Researcher: The target is bacterial 4-oxalocrotonate tautomerase: MPFVTLTVRKPKTAEFKDKVFAAVHAALVATGVPDTDRFQRVLELDAADFRYDSHYPDVTTTRTDDFVLIEIVWSVGRSVKVKKKLLAELMDHLRASGFDPENVMVVFKETNWENWSFAGGRILHT

The starting antibody Fv, numbered sequentially along each chain, is: VH: EVQLLESGGGLVQPGGSLRLSCAASGFTLSDYHMAWVRQAPGKGLEWVSLLFKTLGITYYADSVKGRFTISRDNSKNTLFLQMNRLRVEDTAVYFCVRFESDRGLAFDLWGRGTLVTVSS VL: DIQMTQSPSTLSASVGDRVTMTCRASQTIGNRLAWYQQKPGKAPKLLIYQISKLESGIPSRFSGSGSGTEFTLTISSLQPDDVATYYCQQSHRLATFGLGTKVEIK

In silico complex, binder last:
Amino acid sequence: MPFVTLTVRKPKTAEFKDKVFAAVHAALVATGVPDTDRFQRVLELDAADFRYDSHYPDVTTTRTDDFVLIEIVWSVGRSVKVKKKLLAELMDHLRASGFDPENVMVVFKETNWENWSFAGGRILHT
Amino acid sequence: EVQLLESGGGLVQPGGSLRLSCAASGFTLSDYHMAWVRQAPGKGLEWVSLLFKTLGITYYADSVKGRFTISRDNSKNTLFLQMNRLRVEDTAVYFCVRFESDRGLAFDLWGRGTLVTVSS
Amino acid sequence: DIQMTQSPSTLSASVGDRVTMTCRASQTIGNRLAWYQQKPGKAPKLLIYQISKLESGIPSRFSGSGSGTEFTLTISSLQPDDVATYYCQQSHRLATFGLGTKVEIK
């Protein structure tokens, strides 16, 4: 049940965005998320409205205008081991598509299953 | 026991097409990422195409994008490379290769290679 | 693109010699560095992955080291079976190979 948000600086091509969307979804599926659990959006911001440090805390290259922030909202209960597997799979797909992994920041946001309503005001696991 | 065996290479004219096959034995092909890597005569190695096991997502080198298509048939444990609109610079030995994330995407298993010659 | 520069292009040494060859990346690549051995008419064979990890079945005389942009393959005692061309490869961003170092016996 993950909900994925990408944040990037304008302009980005459809190809750029599609590659990141595909990589994140493939990484989630590799950790056991069903293929049909695909909910994704992208926020494209002017450079003045999306600021980030070029190096903090341990970036070995320089973050560029191609920096991507990835926020993943999903259910509680995933271990650090599962998160590490997802990150490894995600970075491998991004590397293969030509992205610099040092330009990609990931934040996990966890919430309980009762905080999800996909339609009609219904909560599926009640 | 664990091996990859390529076939389908040969002589073809510029603008022509070929389909390469790679039979995997001793392991299940769909459990691994797969790729094609080529080597022009007397030259170094160049990756051509990748196929990731999860969802079968594919990636292509810019030099072949739009002309080559990587695919697999899991029921036959076989990887394919469809090569269209071939150019003289596509002349190479084509290797079928396997990789996995636990080796940092290094290519841990290579086929024997199959020669593709593009010549008028 | 990340360019991989190998040196020397050709290396001659005697059986039993310690042999080193280098691979330089045009930018930092983390631990995403592999080494392959290729003998004439044969497919490449993975020797080392992630800079210094020895692939199963590879003799312990092979070792890898380095960080950042500079990496080294070492053969502690050159054997006749080690006559080959050696390639480095980065997998940090796409996949790029060096042009190889050909190792010969004097």

Modeller: All structures and binding effects here are computed predictions, not measurements.

Researcher: The first round pairs heavy Y59L with light R93Y. Heavy Y59 hydrogen-bonds to target H93; light R93 lies along target G98, F99 and D100, bonding to the G98 backbone. Does the variant lose affinity?

Modeller: Yes, a large loss is predicted. Both replacements still touch the target, but both hydrogen bonds disappear, which may be the cost. The starting design remains the template.

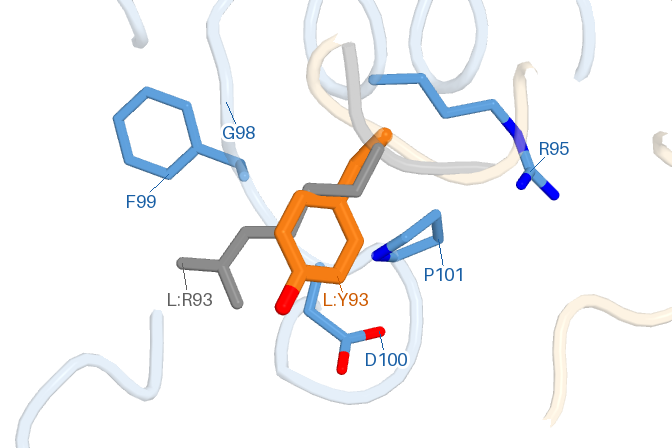
Light R93Y beside target R95 and G98 to P101, with the old side chain gray, the new orange and the target blue. Throughout, dashed lines are the polar contacts of just the one model drawn; the text follows the consensus of the predictions, so the two can differ.

Researcher: Light H92, in CDR-L3, hydrogen-bonds to target R95 and D100 and rests on P101. Does light H92G strengthen, weaken or preserve binding?

Modeller: Weakens it, by this estimate. Glycine hardly reaches the target, and light R93 loses its bond too, so this loop probably needs a substantial side chain here.

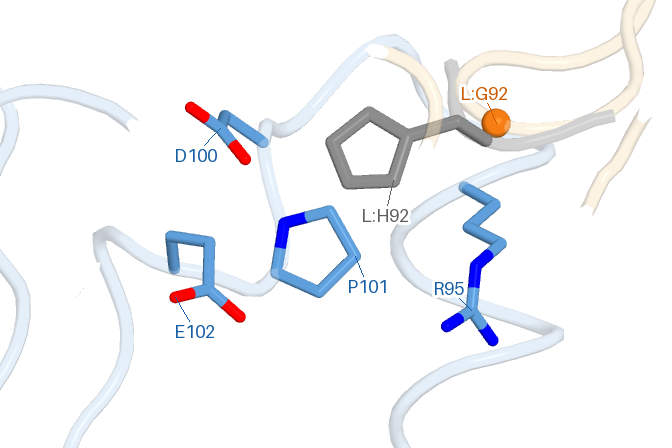
Light H92G near target R95, D100, P101 and E102.

Researcher: Next come heavy T54F and Y59L with light T28H and H92Y. Heavy T54 meets target A26, V29 and A30, light T28 grazes target T60 and T61, and the others bond as before. Weaker or stronger?

Modeller: Much weaker, as modelled. The antibody cannot be placed reliably, so no single mutation can be blamed.

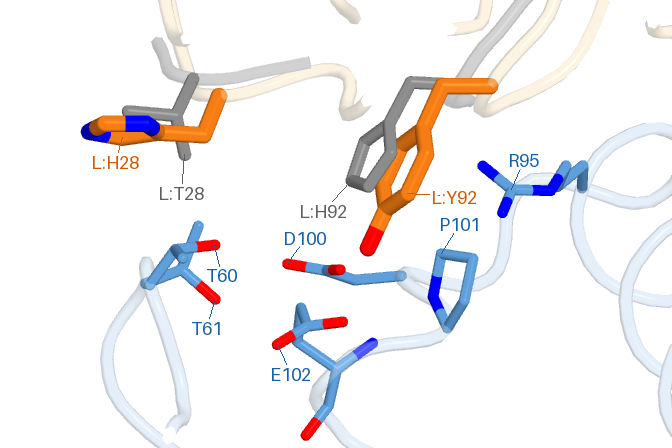
Light H92Y and T28H, laid onto the template's pose, near target T60, T61, R95 and D100 to E102.

Researcher: Light S91 only brushes target R95. Is light S91G an upgrade or a downgrade?

Modeller: A large predicted downgrade. Glycine still brushes it, but contacts shift elsewhere: bonds to target E89 appear, while light H92 loses a bond to target R95 and heavy K65 its salt bridge to target E15. Glycine may loosen CDR-L3; the local contacts don't explain the drop.

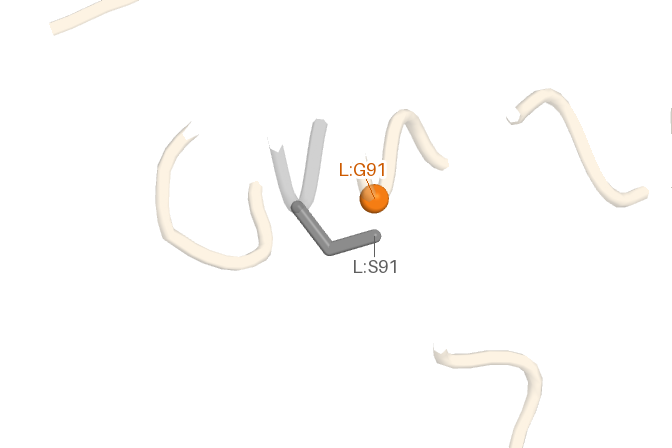
Light S91G, with no target residue close enough to draw.

Researcher: Heavy S101, in CDR-H3, scarcely reaches target E89 and D92, while light H92 bonds to target R95 and D100. Briefly: heavy S101R plus light H92Y, and binding?

Modeller: They improve it, in the prediction, and this becomes the template. The arginine forms salt bridges with both acids, and the tyrosine keeps bonds to target R95 and D100. Charge pairing is a plausible reason, though neither mutation is isolated.

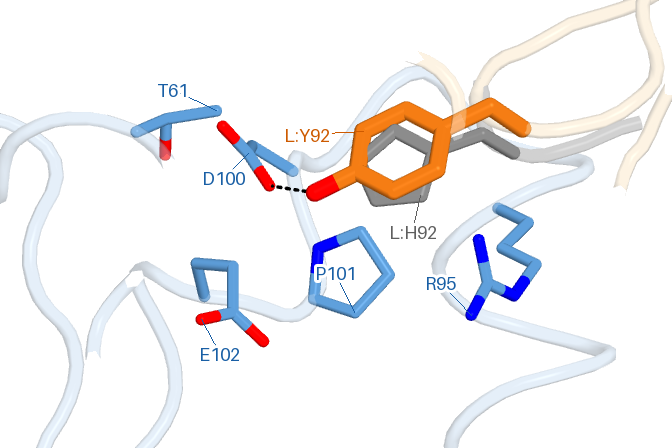
Light H92Y near target T61, R95 and D100 to E102.

Researcher: Now heavy L55G and I57V with light R32W and L94G. Heavy L55 touches target A26, V29 and D35, and heavy I57 target A22 and H93. Light R32 lies against target R95; light L94 bonds to that residue's backbone and covers target G98. Characterise the outcome.

Modeller: Impaired binding is predicted. The tryptophan meets target R95 and the backbone bond survives, but the smaller side chains give up target A22, A26, V29, D35 and G98. Lost packing probably dominates.

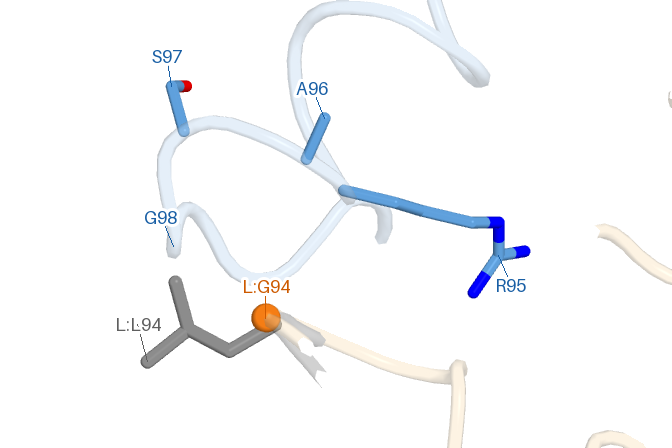
Light L94G near target R95 to G98.

Researcher: In the template, light R32 of CDR-L1 puts its positive charge against target R95. Does light R32W alone lose affinity?

Modeller: No, it gains predicted affinity and is carried forward. Tryptophan keeps the contact without the repulsion, and aromatic rings suit arginine's flat, charged end. The previous loss therefore likely comes from the accompanying mutations.

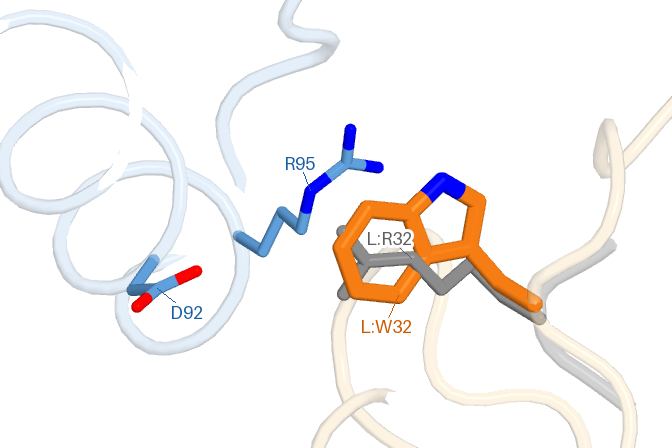
Light R32W near target D92 and R95.

Researcher: Neither heavy D108 nor light I29 consistently touches the target. What is your estimate for heavy D108E with light I29V?

Modeller: Binding weakens, by this estimate. Neither replacement makes steady contact, and light R93 even regains its bond to target G98, so the contacts offer no explanation.

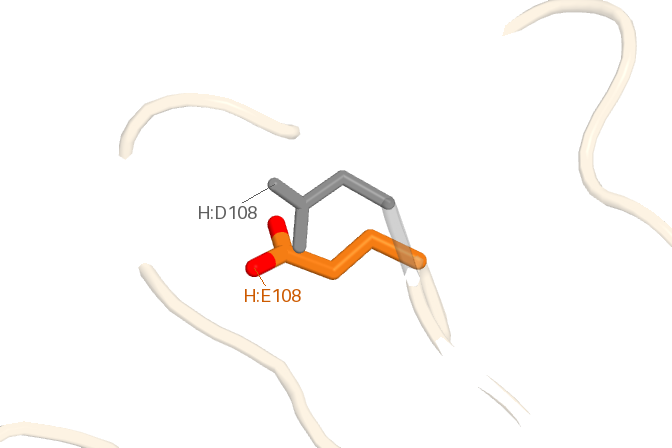
Heavy D108E, with no target residue close enough to draw.

Researcher: Consider heavy L50F, Y59W and R101K with light L94F. The old residues touch target A96, bond to H93, bridge E89 and D92, and cover G98, respectively. Weaker or stronger?

Modeller: Weaker, as computed. The rings keep or extend the packing, and lysine retains the salt bridges. However, the bond to target H93 goes, lysine covers less of the helix, and light Y92 loses its backbone bond to target R95. Added bulk apparently doesn't compensate.

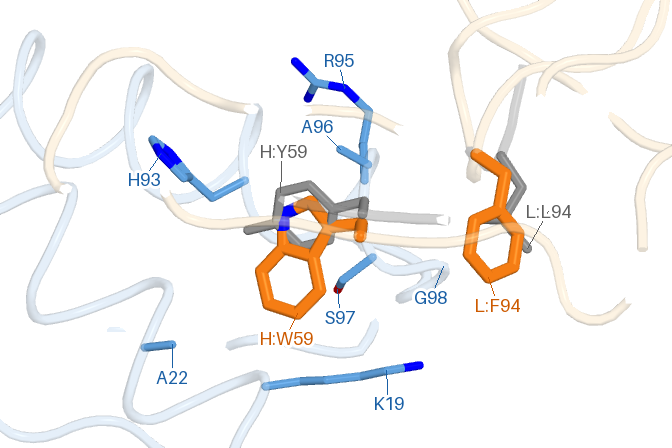
Heavy Y59W and light L94F near target K19, A22, H93 and R95 to G98.

Researcher: Heavy T54 sits against target A26, V29 and A30, and light R93 along target G98 to D100. Is heavy T54G with light R93P an upgrade or a downgrade?

Modeller: A severe predicted downgrade, with no dependable binding arrangement. Glycine removes a packing side chain and proline constrains the backbone; either could be responsible.

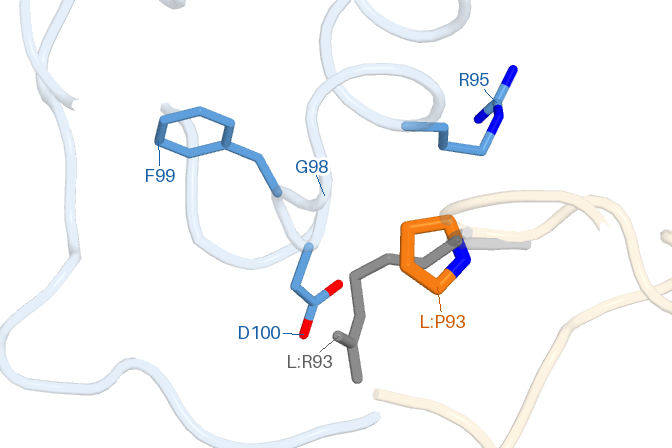
Light R93P near target R95 and G98 to D100.

Researcher: Heavy F52, in CDR-H2, touches target D92, H93 and A96; light N31, I51 and A95 make no steady contact. What do heavy F52Y and light N31K, I51T and A95F do to binding?

Modeller: They improve it, in the model, giving a new template. Heavy Y52 bonds to the target E89 backbone, light F95 reaches target A96, and heavy G104 gains a backbone bond to target R95. The other replacements stay off the interface. The new contacts plausibly help, but the credit belongs to the set.

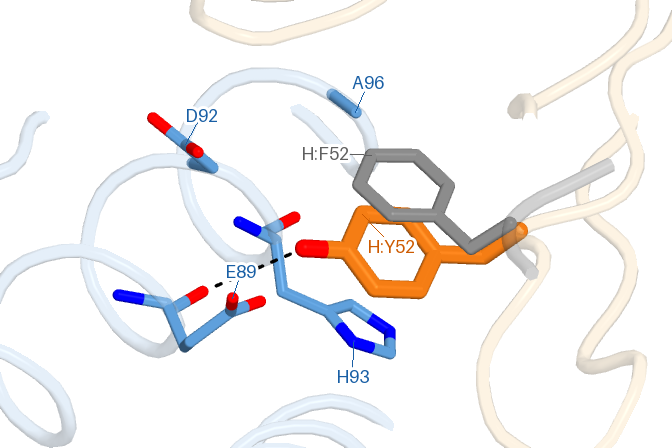
Heavy F52Y near target E89, D92, H93 and A96.

Researcher: Next are heavy R101S and light W32R, Y92H and L94G. The old residues bridge target E89 and D92, lie against R95, bond to D100, and cover S97 and G98, respectively. How does binding fare?

Modeller: It is predicted to suffer. Heavy S101 and light R32 interact with target D92, and light H92 keeps the D100 bond. But the E89 bridge goes, like charges meet again, and heavy G104 and light S91 release target R95, all probably costly.

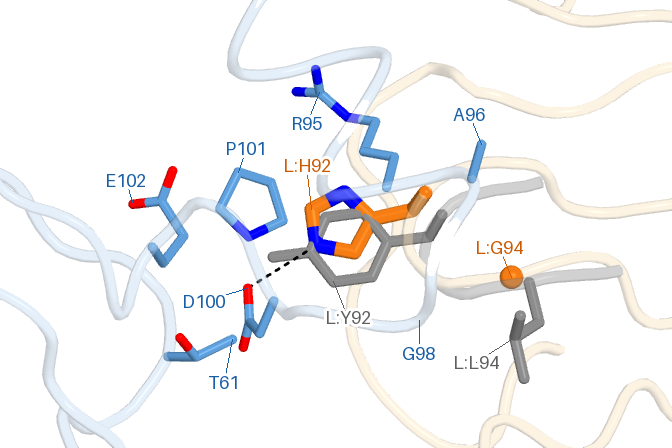
Light Y92H and L94G near target T61, R95, A96, G98 and D100 to E102.

Researcher: Heavy Y52 bonds to the target E89 backbone and leans on H93; light Q27 has no steady partner. Does heavy Y52D with light Q27D lose affinity?

Modeller: Yes, the predicted loss is large. Heavy D52 bonds to target H93, but neighbouring packing falls away. Replacing a ring with negative charge near target E89 and D92 is the likelier cause.

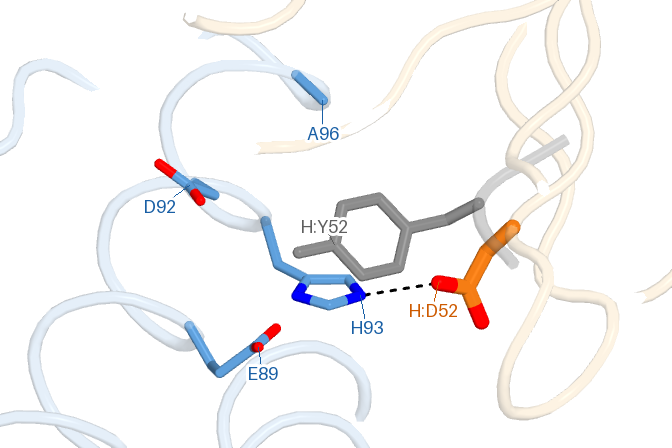
Heavy Y52D near target E89, D92, H93 and A96.

Researcher: Heavy F99 just grazes target A96. Does heavy F99W strengthen, weaken or preserve binding?

Modeller: Weakens it, by this estimate. Tryptophan meets target A96 more fully, but heavy R101 loses its bridge to target E89, and backbone bonds to target R95 vanish. The larger ring may displace its neighbours.

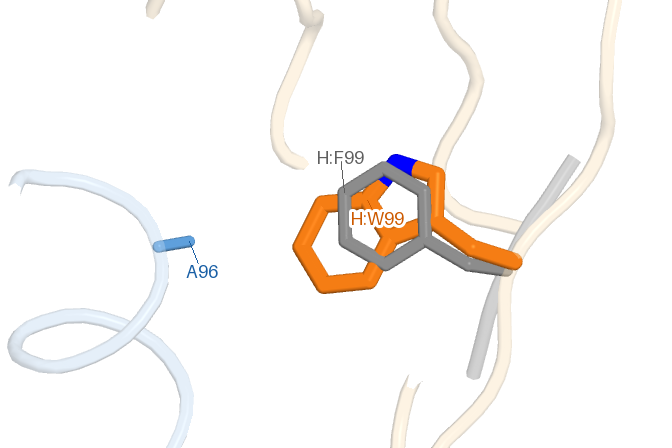
Heavy F99W beside target A96.

Researcher: Light R93 bonds to the target G98 backbone and lies against F99 and D100. Weaker or stronger with light R93E?

Modeller: Far weaker, as predicted, and the complex cannot be modelled with confidence. Glutamate cannot donate arginine's hydrogen bond and would put negative charge beside target D100, which may explain it.

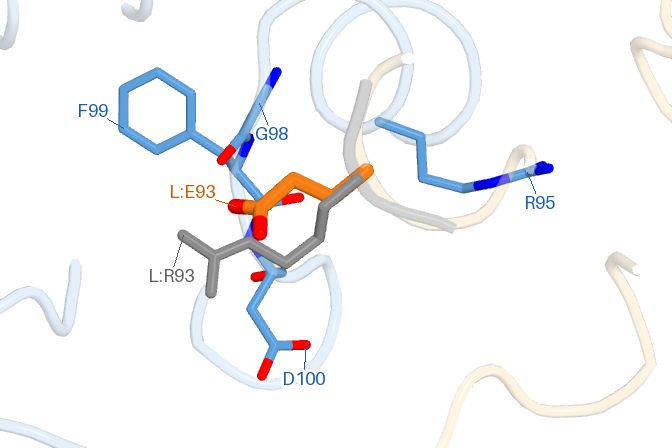
Light R93E, laid onto the template's pose, near target R95 and G98 to D100.

Researcher: Heavy Y52 bonds to target E89, and heavy L55 touches target A26, V29 and D35. Is heavy Y52F with L55Y an upgrade or a downgrade?

Modeller: A predicted downgrade. Heavy Y55 gains a bond to target R38 but leaves A26 and V29, while heavy F52 cannot make the E89 bond. Either loss could outweigh the gain.

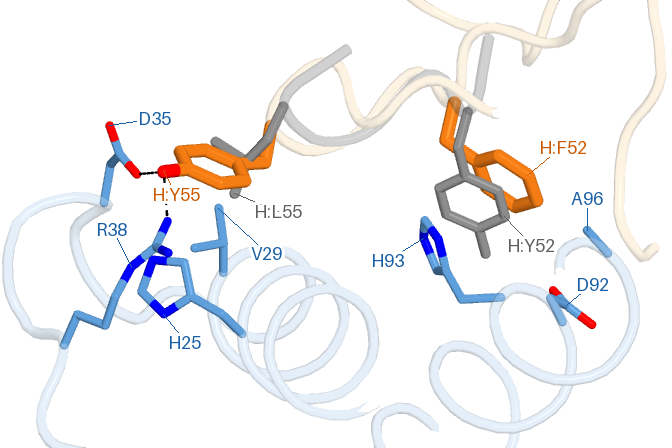
Heavy L55Y and Y52F near target H25, V29, D35, R38, D92, H93 and A96.

Researcher: Heavy Y59 bonds to target H93, and light Y92 to target D100. Briefly: heavy Y59L plus light Y92P, and binding?

Modeller: They greatly impair it, in the prediction, leaving the binding position uncertain. Neither new side chain can hydrogen-bond, and proline may distort CDR-L3.

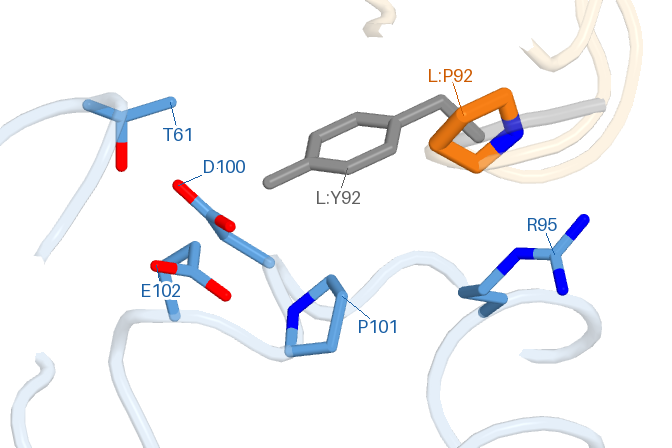
Light Y92P, laid onto the template's pose, near target T61, R95 and D100 to E102.

Researcher: Which design is best overall?

Modeller: The template from round eleven, carrying heavy F52Y and S101R and light N31K, R32W, I51T, H92Y and A95F. Its interface is confidently modelled, and its predicted binding is far better than at the start: VH: EVQLLESGGGLVQPGGSLRLSCAASGFTLSDYHMAWVRQAPGKGLEWVSLLYKTLGITYYADSVKGRFTISRDNSKNTLFLQMNRLRVEDTAVYFCVRFERDRGLAFDLWGRGTLVTVSS VL: DIQMTQSPSTLSASVGDRVTMTCRASQTIGKWLAWYQQKPGKAPKLLIYQTSKLESGIPSRFSGSGSGTEFTLTISSLQPDDVATYYCQQSYRLFTFGLGTKVEIK

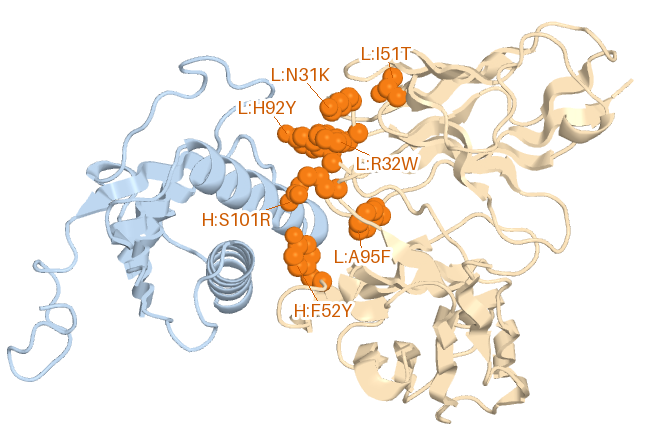
The final complex, target pale blue and binder pale orange, with side chains that differ from the start as orange spheres.

Researcher: What does this target want from a binder?

Modeller: The predictions favor a grip on the target helix spanning E89 to S97 and the following loop. That means a positive side chain at heavy 101, here arginine, for target E89 and D92, and tryptophan rather than arginine at light 32 against target R95. They favor tyrosines that both pack and hydrogen-bond at heavy 52, heavy 59 and light 92, with light S91 and R93 retained. Heavy T54, L55 and I57 and light L94 supply moderately sized packing side chains.

They disfavor acids at light 93 and probably heavy 52, extra bulk at heavy 99, and glycine at light 91 or 92. Heavy Y59L and CDR-L3 prolines also look risky, although they appear only in combinations.